Designing a nanobody against a bacterial cold-shock protein

The nanobody covers a patch of exposed phenylalanines on the β-strands of a cold-shock protein from an unclassified Bradyrhizobium, together with neighboring loops rich in charged residues. All structures here are computer models, so every change in binding is a prediction, with no measurement behind it.

Target sequence: MPIARVTFVNQNRGFGFLRPESERDADLFFPVSNVVTDFDSIEVGDRVDYETLHDDRKPVGRQSKAVAVRVIGR

Starting nanobody: QVQLQESGGGLVQAGGSLRLTCALSERNSLIREVGWFRQPPGKEREFVASLRLLDDSTHYTDSVKGRFTISRDNAENTLYLQMNSLKTEDTAVYYCAASKRVYVTDPSEYDYWGQGTQVTVSS

The two are predicted to dock like this:
Amino acid sequence: MPIARVTFVNQNRGFGFLRPESERDADLFFPVSNVVTDFDSIEVGDRVDYETLHDDRKPVGRQSKAVAVRVIGR
Amino acid sequence: QVQLQESGGGLVQAGGSLRLTCALSERNSLIREVGWFRQPPGKEREFVASLRLLDDSTHYTDSVKGRFTISRDNAENTLYLQMNSLKTEDTAVYYCAASKRVYVTDPSEYDYWGQGTQVTVSS
């Protein structure tokens, strides 16, 4: 499972960004509804594992998002 | 690799306008944010404006708010900086840059850089 840190969360609009540990990978958008752990809320600085969902039909820069986001540490 | 090329710089009188253009040589699915930096004479490179590709949201340094506008074309291969009400302190080499990261304003957080275009604002 790829590993990332949460770098941004907008709780009012329900989304965030992950920064993958691999420097080859770009920051990855996630809706907070894709967080699957039982924690009260996802926070900036959380360490997560995740899966990537890709959709070629979307414009470049919007084709990927994180799914099954699980907090594995703080 | 992604290459960026700026154009549109030159000499302009204070109060005037310029439009800078940045062409990206190829589409890259890893780019998340694009922006403009500038390097005034004898100073370090500084942030001017950025645009996030996810939603076209923008961010500007305080000294250019209301005067400069960052935008892009629908093909996502061209970035613009419209510079109005230019002042002598806007004199700098302007750089187009792109990042795999979002919400970034430090030059070290940008992965791809153009060669720069000179903007000179005379009184």

Numbering runs sequentially along each chain, without an antibody numbering scheme. At the start, the nanobody's CDR1 lies against target Ala26 and Asp27, CDR2 meets target Phe17, Phe29 and Arg62, and CDR3 stretches from the loop around target Asp27 to target Phe8. All mutations are in the nanobody. Each design is made from and compared with the reference, the best design so far.

What happens when N28Y, K100R and Y103F are made together? Predicted binding is essentially unchanged. Tyr28, like the asparagine, only grazes target Val60. Arg100 keeps the lysine's contacts and adds a hydrogen bond to the target's Arg24 backbone, while Phe103 rests against target Phe8 and Phe17 as the tyrosine does. The starting nanobody remains the reference.

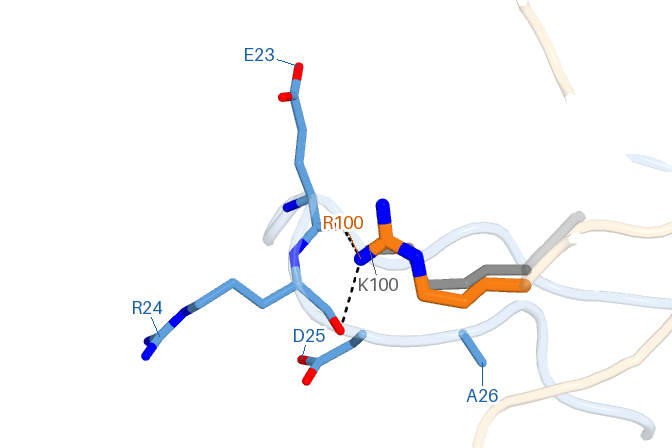
K100R is shown near target Glu23, Arg24, Asp25 and Ala26, with the old side chain gray, the new one orange and target residues blue. In every panel, a dashed line is a polar contact in that particular model; the text counts only contacts that most of the models share.

How does L54F fare alongside Y103F? Predicted binding is improved, and both mutations are carried forward. In CDR2, Leu54 lies against target Phe17, Phe29 and Arg62. Phe54 lies against Phe15 and Phe17, keeping the backbone hydrogen bond to Arg62. A flat ring plausibly suits this aromatic surface, though the pair shares the credit. Phe103 keeps the tyrosine's partners, and nanobody Asp55 gains a salt bridge to target Arg13.

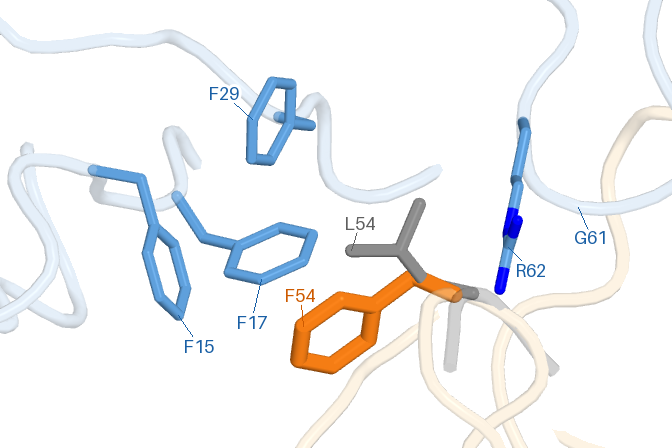
L54F is shown with target Phe15, Phe17, Phe29 and Arg62.

What comes of L30V, F54I and F103I? Predicted binding is greatly reduced, and the nanobody shifts on the target. Val30 hardly reaches target Ala26, Ile54 touches target Phe15, Phe17 and Phe29 but loses the hydrogen bond to Arg62, and Ile103 loses target Phe17. These smaller, branched side chains may fit the surface less well, but their effects cannot be separated.

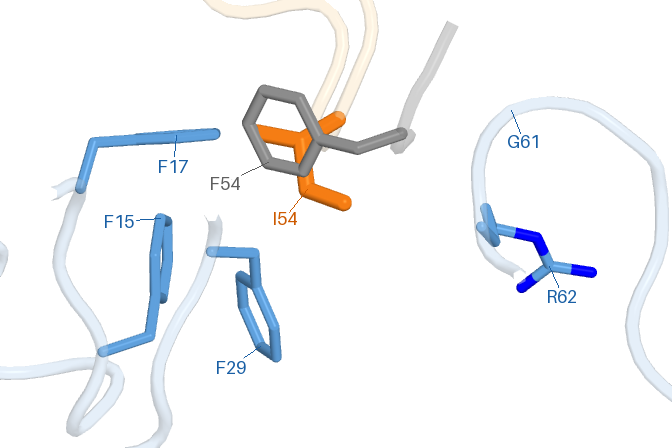
F54I is shown with target Phe15, Phe17, Phe29 and Arg62.

What about S29K, K100Y and R101D? They sharply reduce predicted binding, and the complex cannot be modeled reliably. In the reference, nanobody Ser29 only brushes target Gln63, Lys100 hydrogen-bonds to the target's Glu23 backbone, and Arg101 forms a salt bridge with target Asp27. Placing an aspartate beside Asp27 could cause repulsion, although no new contacts are available to confirm it.

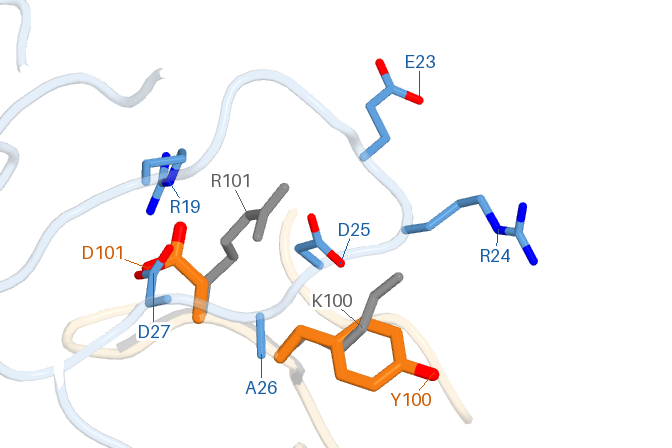
R101D and K100Y are laid onto the reference pose near target Arg19, Glu23, Ala26 and Asp27.

Where do L53G and R101V lead? Predicted binding is strongly reduced. Val101 still touches target Arg19 and Asp27, but gives up the salt bridge to Asp27. Gly53 replaces a leucine that has little contact and makes a backbone hydrogen bond to target Arg62, while the Asp55 salt bridge to target Arg13 disappears. Lost charge pairing or a more flexible CDR2 could be responsible.

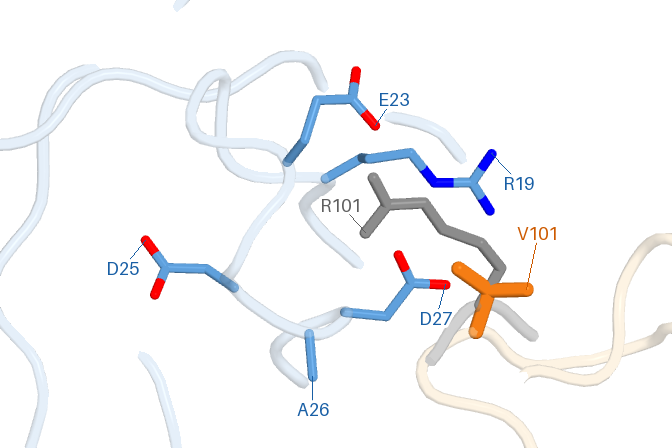
R101V is shown with target Arg19, Asp25 and Asp27.

How does the combination of L30K, I31L and L53E compare? It improves predicted binding and becomes the reference. Lys30 keeps the leucine's contact with target Ala26 and adds a hydrogen bond to the target's Arg24 backbone, as a long side chain with an amino tip can. Glu53 gains a backbone hydrogen bond to target Arg62, whose positive charge may also suit it. Leu31, like the isoleucine, only skims target Gly61. The gain comes despite loss of the salt bridge between Asp55 and target Arg13.

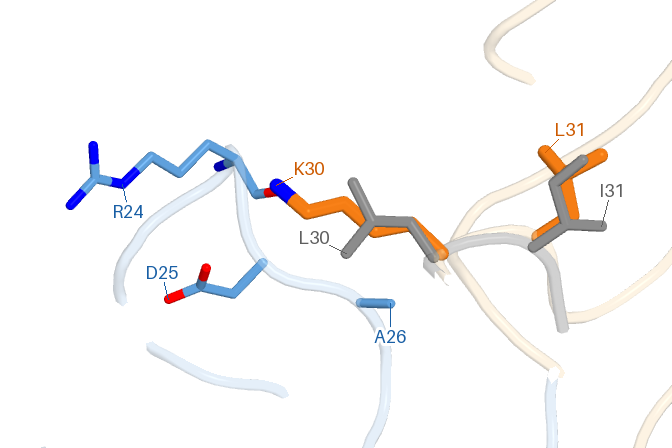
L30K and I31L are shown with target Arg24, Asp25 and Ala26.

What is the effect of K30L, F54P and K100R? Predicted binding is heavily reduced, with no dependable placement of the nanobody. Leucine cannot make the side-chain hydrogen bond from Lys30 to target Arg24. Proline removes the ring that meets target Phe15 and Phe17 and constrains the CDR2 backbone. Both seem likelier causes than the conservative change at position 100.

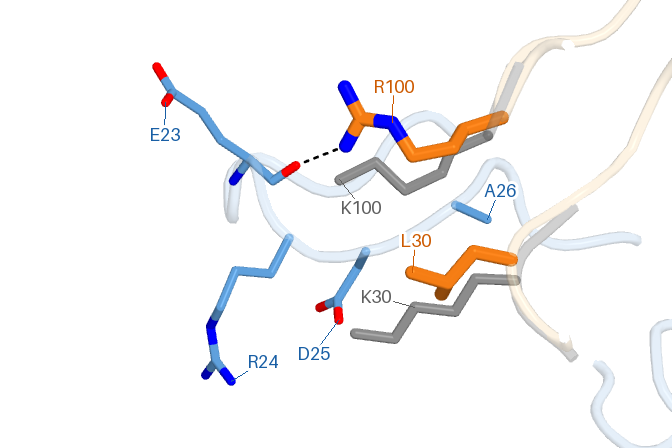
K100R and K30L are shown near target Glu23, Arg24, Asp25 and Ala26.

What does F54L do by itself? The reduction in predicted binding is large. Leu54 keeps target Phe17 and the backbone hydrogen bond to Arg62, but trades target Phe15 for Phe29. This isolates the value of Phe54 and suggests that an aromatic ring across Phe15 and Phe17 offers more than hydrophobicity alone.

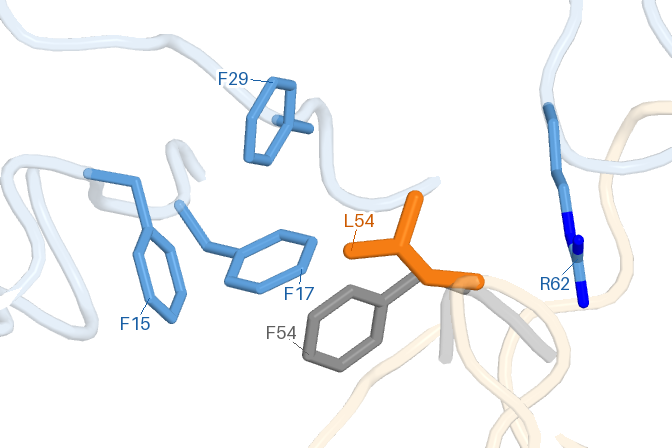
F54L is shown with target Phe15, Phe17, Phe29 and Arg62.

How do F103Y and V104P act together in CDR3? Predicted binding is much reduced. Tyr103 keeps target Phe8 but loses Phe17, and Pro104 gives up the valine's faint contact with target Arg19. A salt bridge regained between Arg101 and target Asp27 does not compensate. Since tyrosine reaches both rings in the starting nanobody, the proline may be distorting the loop.

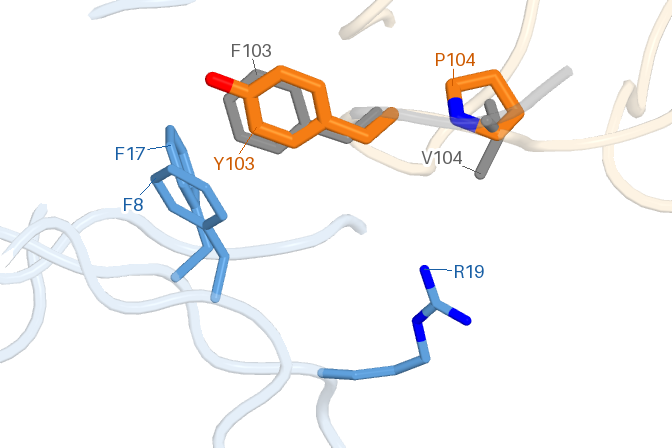
F103Y and V104P are shown with target Phe8, Phe17 and Arg19.

What follows from K100S alone? Predicted binding is reduced. Ser100 still touches target Ala26 and pairs backbone to backbone with target Asp27, but the hydrogen bond to the target's Glu23 backbone is gone. Serine is probably too short to span that gap.

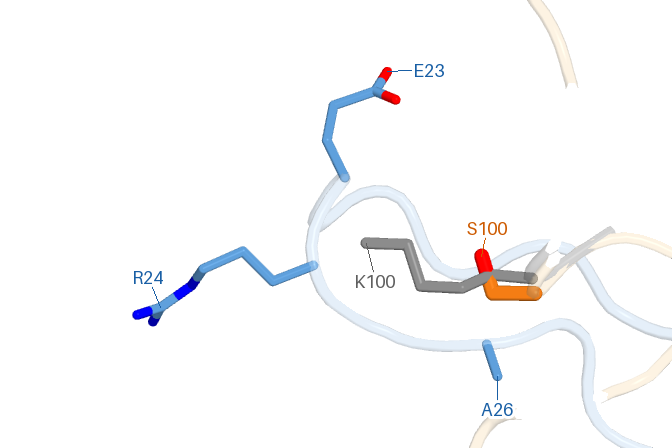
K100S is shown with target Glu23, Arg24 and Ala26.

Does L31N make a difference? Predicted binding is about unchanged, and Leu31 stays. Both side chains make only glancing contact with target Gly61, which probably explains why a polar residue can replace a hydrophobic one here.

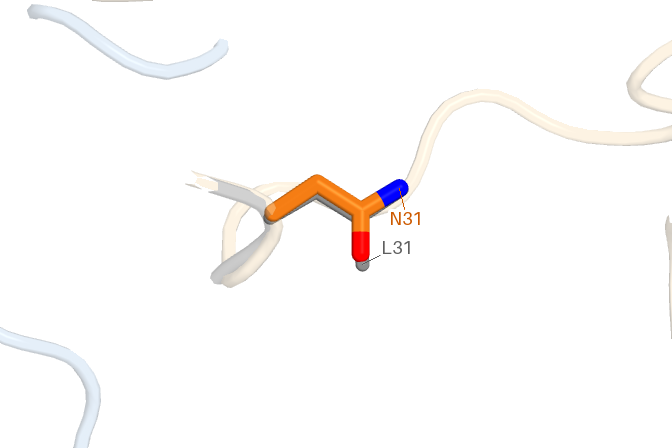
L31N is shown, with no target residue near enough to draw.

What results from N28I with E53M? The pair reduces predicted binding. Ile28 stays marginal to target Val60, and Met53 keeps the backbone hydrogen bond to target Arg62. Nanobody Lys30 loses contact with target Ala26, while Asp55 regains its salt bridge to target Arg13. That lost contact or the removal of a negative charge near Arg62 may matter, but neither is isolated.

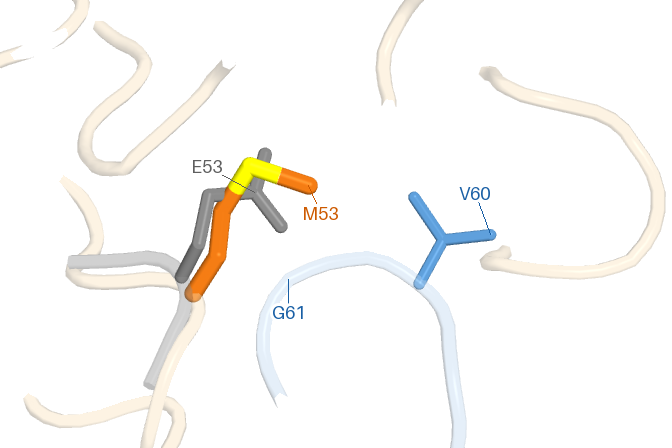
E53M is shown with target Val60 and Gly61.

How does the interface respond to D55W? Predicted binding is steeply reduced. Asp55 scarcely meets target Arg62, whereas Trp55 settles against target Phe15 and Phe17. Nanobody Phe54 loses Phe15 and picks up target Phe29 and Arg62, and Glu53 loses its hydrogen bond to Arg62. The tryptophan appears to compete with Phe54 for the same surface.

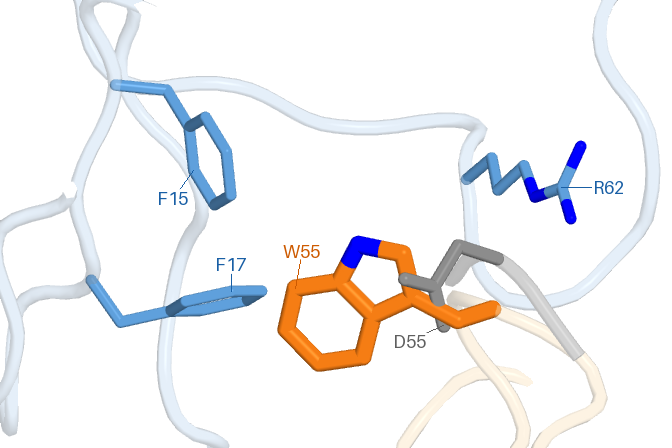
D55W is shown with target Phe15, Phe17 and Arg62.

What does N28Y do on its own? Predicted binding is improved, making this design the reference. Tyr28 still only grazes target Val60, so its own contacts do not explain the gain. Nanobody Lys100 adds a hydrogen bond to the target's Arg24 backbone, which may reflect an indirect effect. In the first design, the same mutation has different companions and a different background.

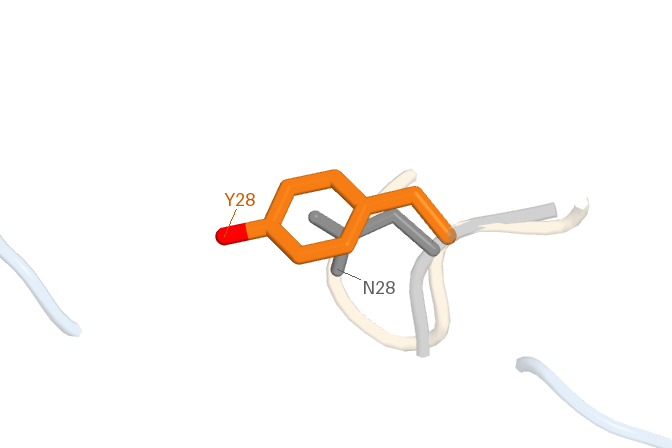
N28Y is shown, with no target residue near enough to draw.

With Tyr28 in place, what does F54L do? Predicted binding is again greatly reduced. Leucine makes the same exchange of target Phe15 for Phe29, and nanobody Lys100 loses its bond to target Arg24. The preference for phenylalanine holds in both backgrounds.

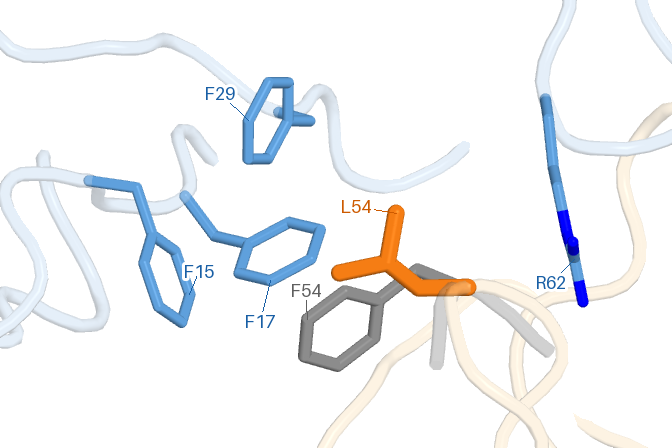
F54L is shown in the Tyr28 background with target Phe15, Phe17, Phe29 and Arg62.

How does R101N turn out? It leaves predicted binding reduced. Asn101 touches target Arg19 and Asp27 just as the arginine does, and it removes a positive charge from beside Arg19. Arg101 makes no salt bridge in this reference, so the contacts leave the loss unexplained. Its length or its general attraction to Asp27 may count.

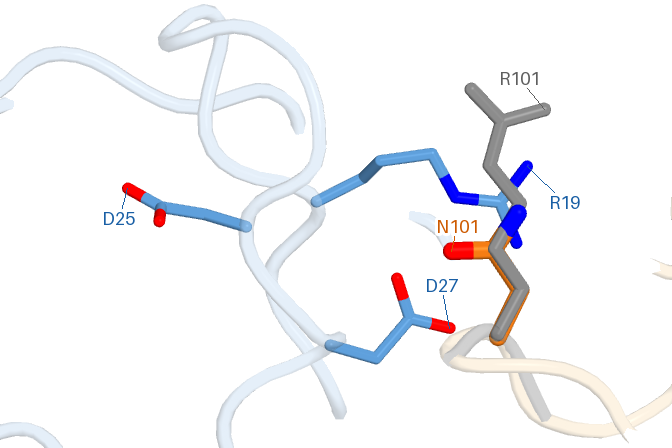
R101N is shown with target Arg19, Asp25 and Asp27.

What do E53L, F54I and K100R produce? They bring a large reduction in predicted binding. Leu53 keeps the glutamate's contacts with target Gly61 and Arg62, but Ile54 leaves target Phe15 for Phe29 and Arg62. Arg100 bonds to the target's Glu23 backbone and misses Arg24. A new salt bridge from Lys30 to target Asp25 is not enough, and the missing ring at position 54 is the leading suspect.

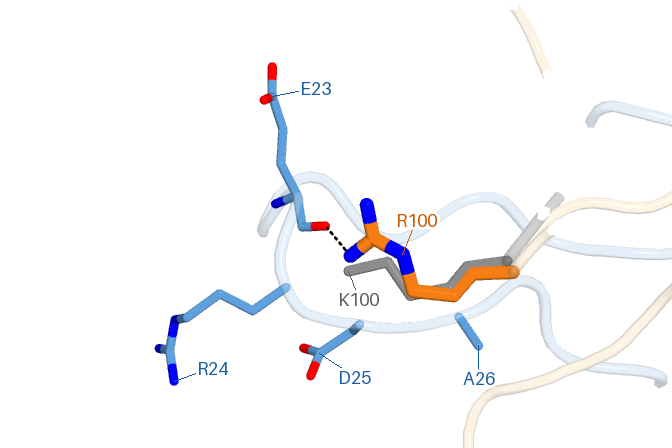
K100R is shown with target Glu23, Arg24, Asp25 and Ala26.

And if K30R accompanies E53L and F54I? Predicted binding is far reduced here too. Arg30 loses the lysine's hydrogen bond to target Arg24 and only brushes Ala26, so positive charge alone does not preserve those contacts. Leu53 loses target Gly61, and Ile54 again misses target Phe15.

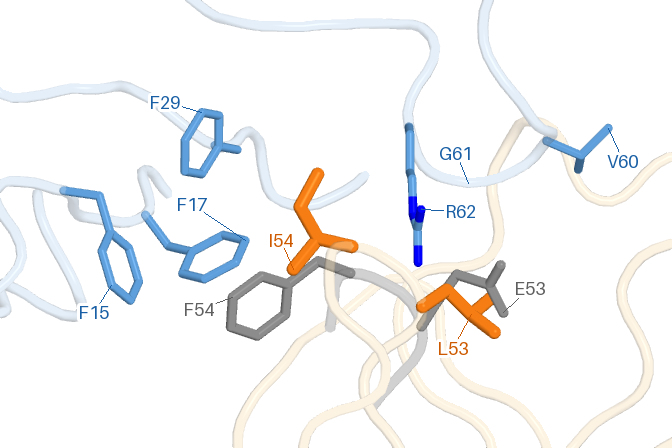
F54I and E53L are shown with target Phe15, Phe17, Phe29, Gly61 and Arg62.

What happens with R32E, F54L and D55W? Predicted binding is severely reduced, and the model finds no trustworthy arrangement. F54L and D55W are each costly alone. In the reference, nanobody Arg32 touches target Ala26 and hydrogen-bonds to the Asp27 backbone. Glutamate would put a negative charge by that acidic loop, though its own effect is unknown.

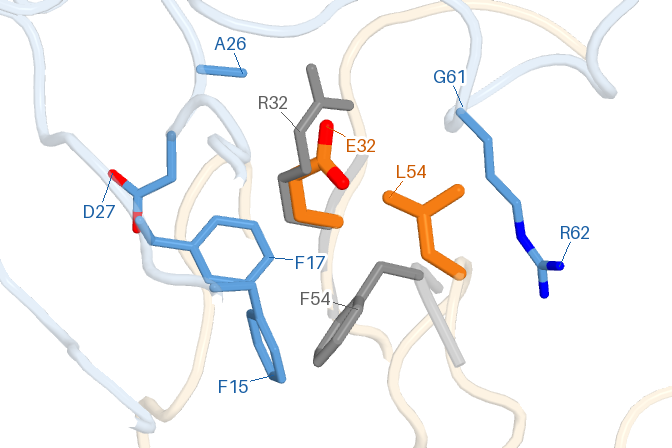
F54L and R32E are laid onto the reference pose near target Phe15, Phe17, Ala26, Asp27 and Arg62.

The best design overall carries N28Y, L30K, I31L, L53E, L54F and Y103F. Its predicted binding is greatly improved over the start, and its interface is modeled with confidence.

Final nanobody: QVQLQESGGGLVQAGGSLRLTCALSERYSKLREVGWFRQPPGKEREFVASLREFDDSTHYTDSVKGRFTISRDNAENTLYLQMNSLKTEDTAVYYCAASKRVFVTDPSEYDYWGQGTQVTVSS

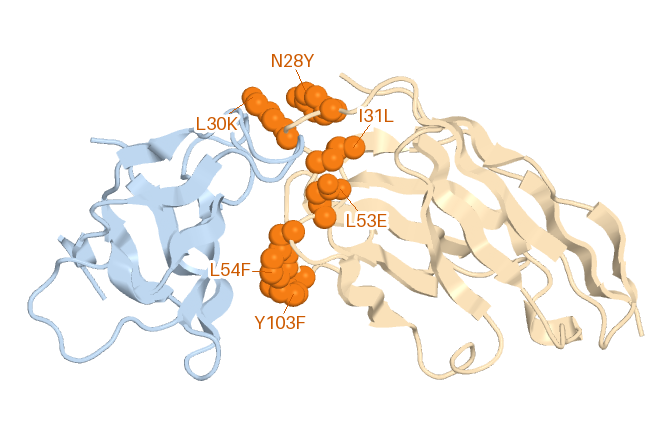
The final complex has the target in pale blue, the nanobody in pale orange and the side chains that differ from the start as orange spheres.

The predictions favor two aromatic anchors on this target's strands. Nanobody position 54 prefers phenylalanine, lying across target Phe15 and Phe17. Position 103 covers target Phe8 and Phe17 with phenylalanine, or with tyrosine in the starting background, while Val102 beside it links target Phe17 and Asp27.

Along the target loop from Glu23 to Asp27, the models favor long, positive side chains, several of which donate hydrogen bonds to the backbone. Lys100 and Arg101 each outperform a shorter neutral replacement, and Lys30 and Arg32 also serve this loop without being tested alone. Near target Arg62, the best design has Glu53 and a salt bridge from Asp56. At the edge, Tyr28 helps for reasons that remain uncertain, and position 31 accepts leucine or asparagine.

The predictions argue against aliphatic residues at position 54, a competing tryptophan at 55, and serine at 100 or asparagine at 101. Prolines at 54 or 104 and acidic residues facing target Asp27 also look unfavorable, though that evidence comes only from combined mutations.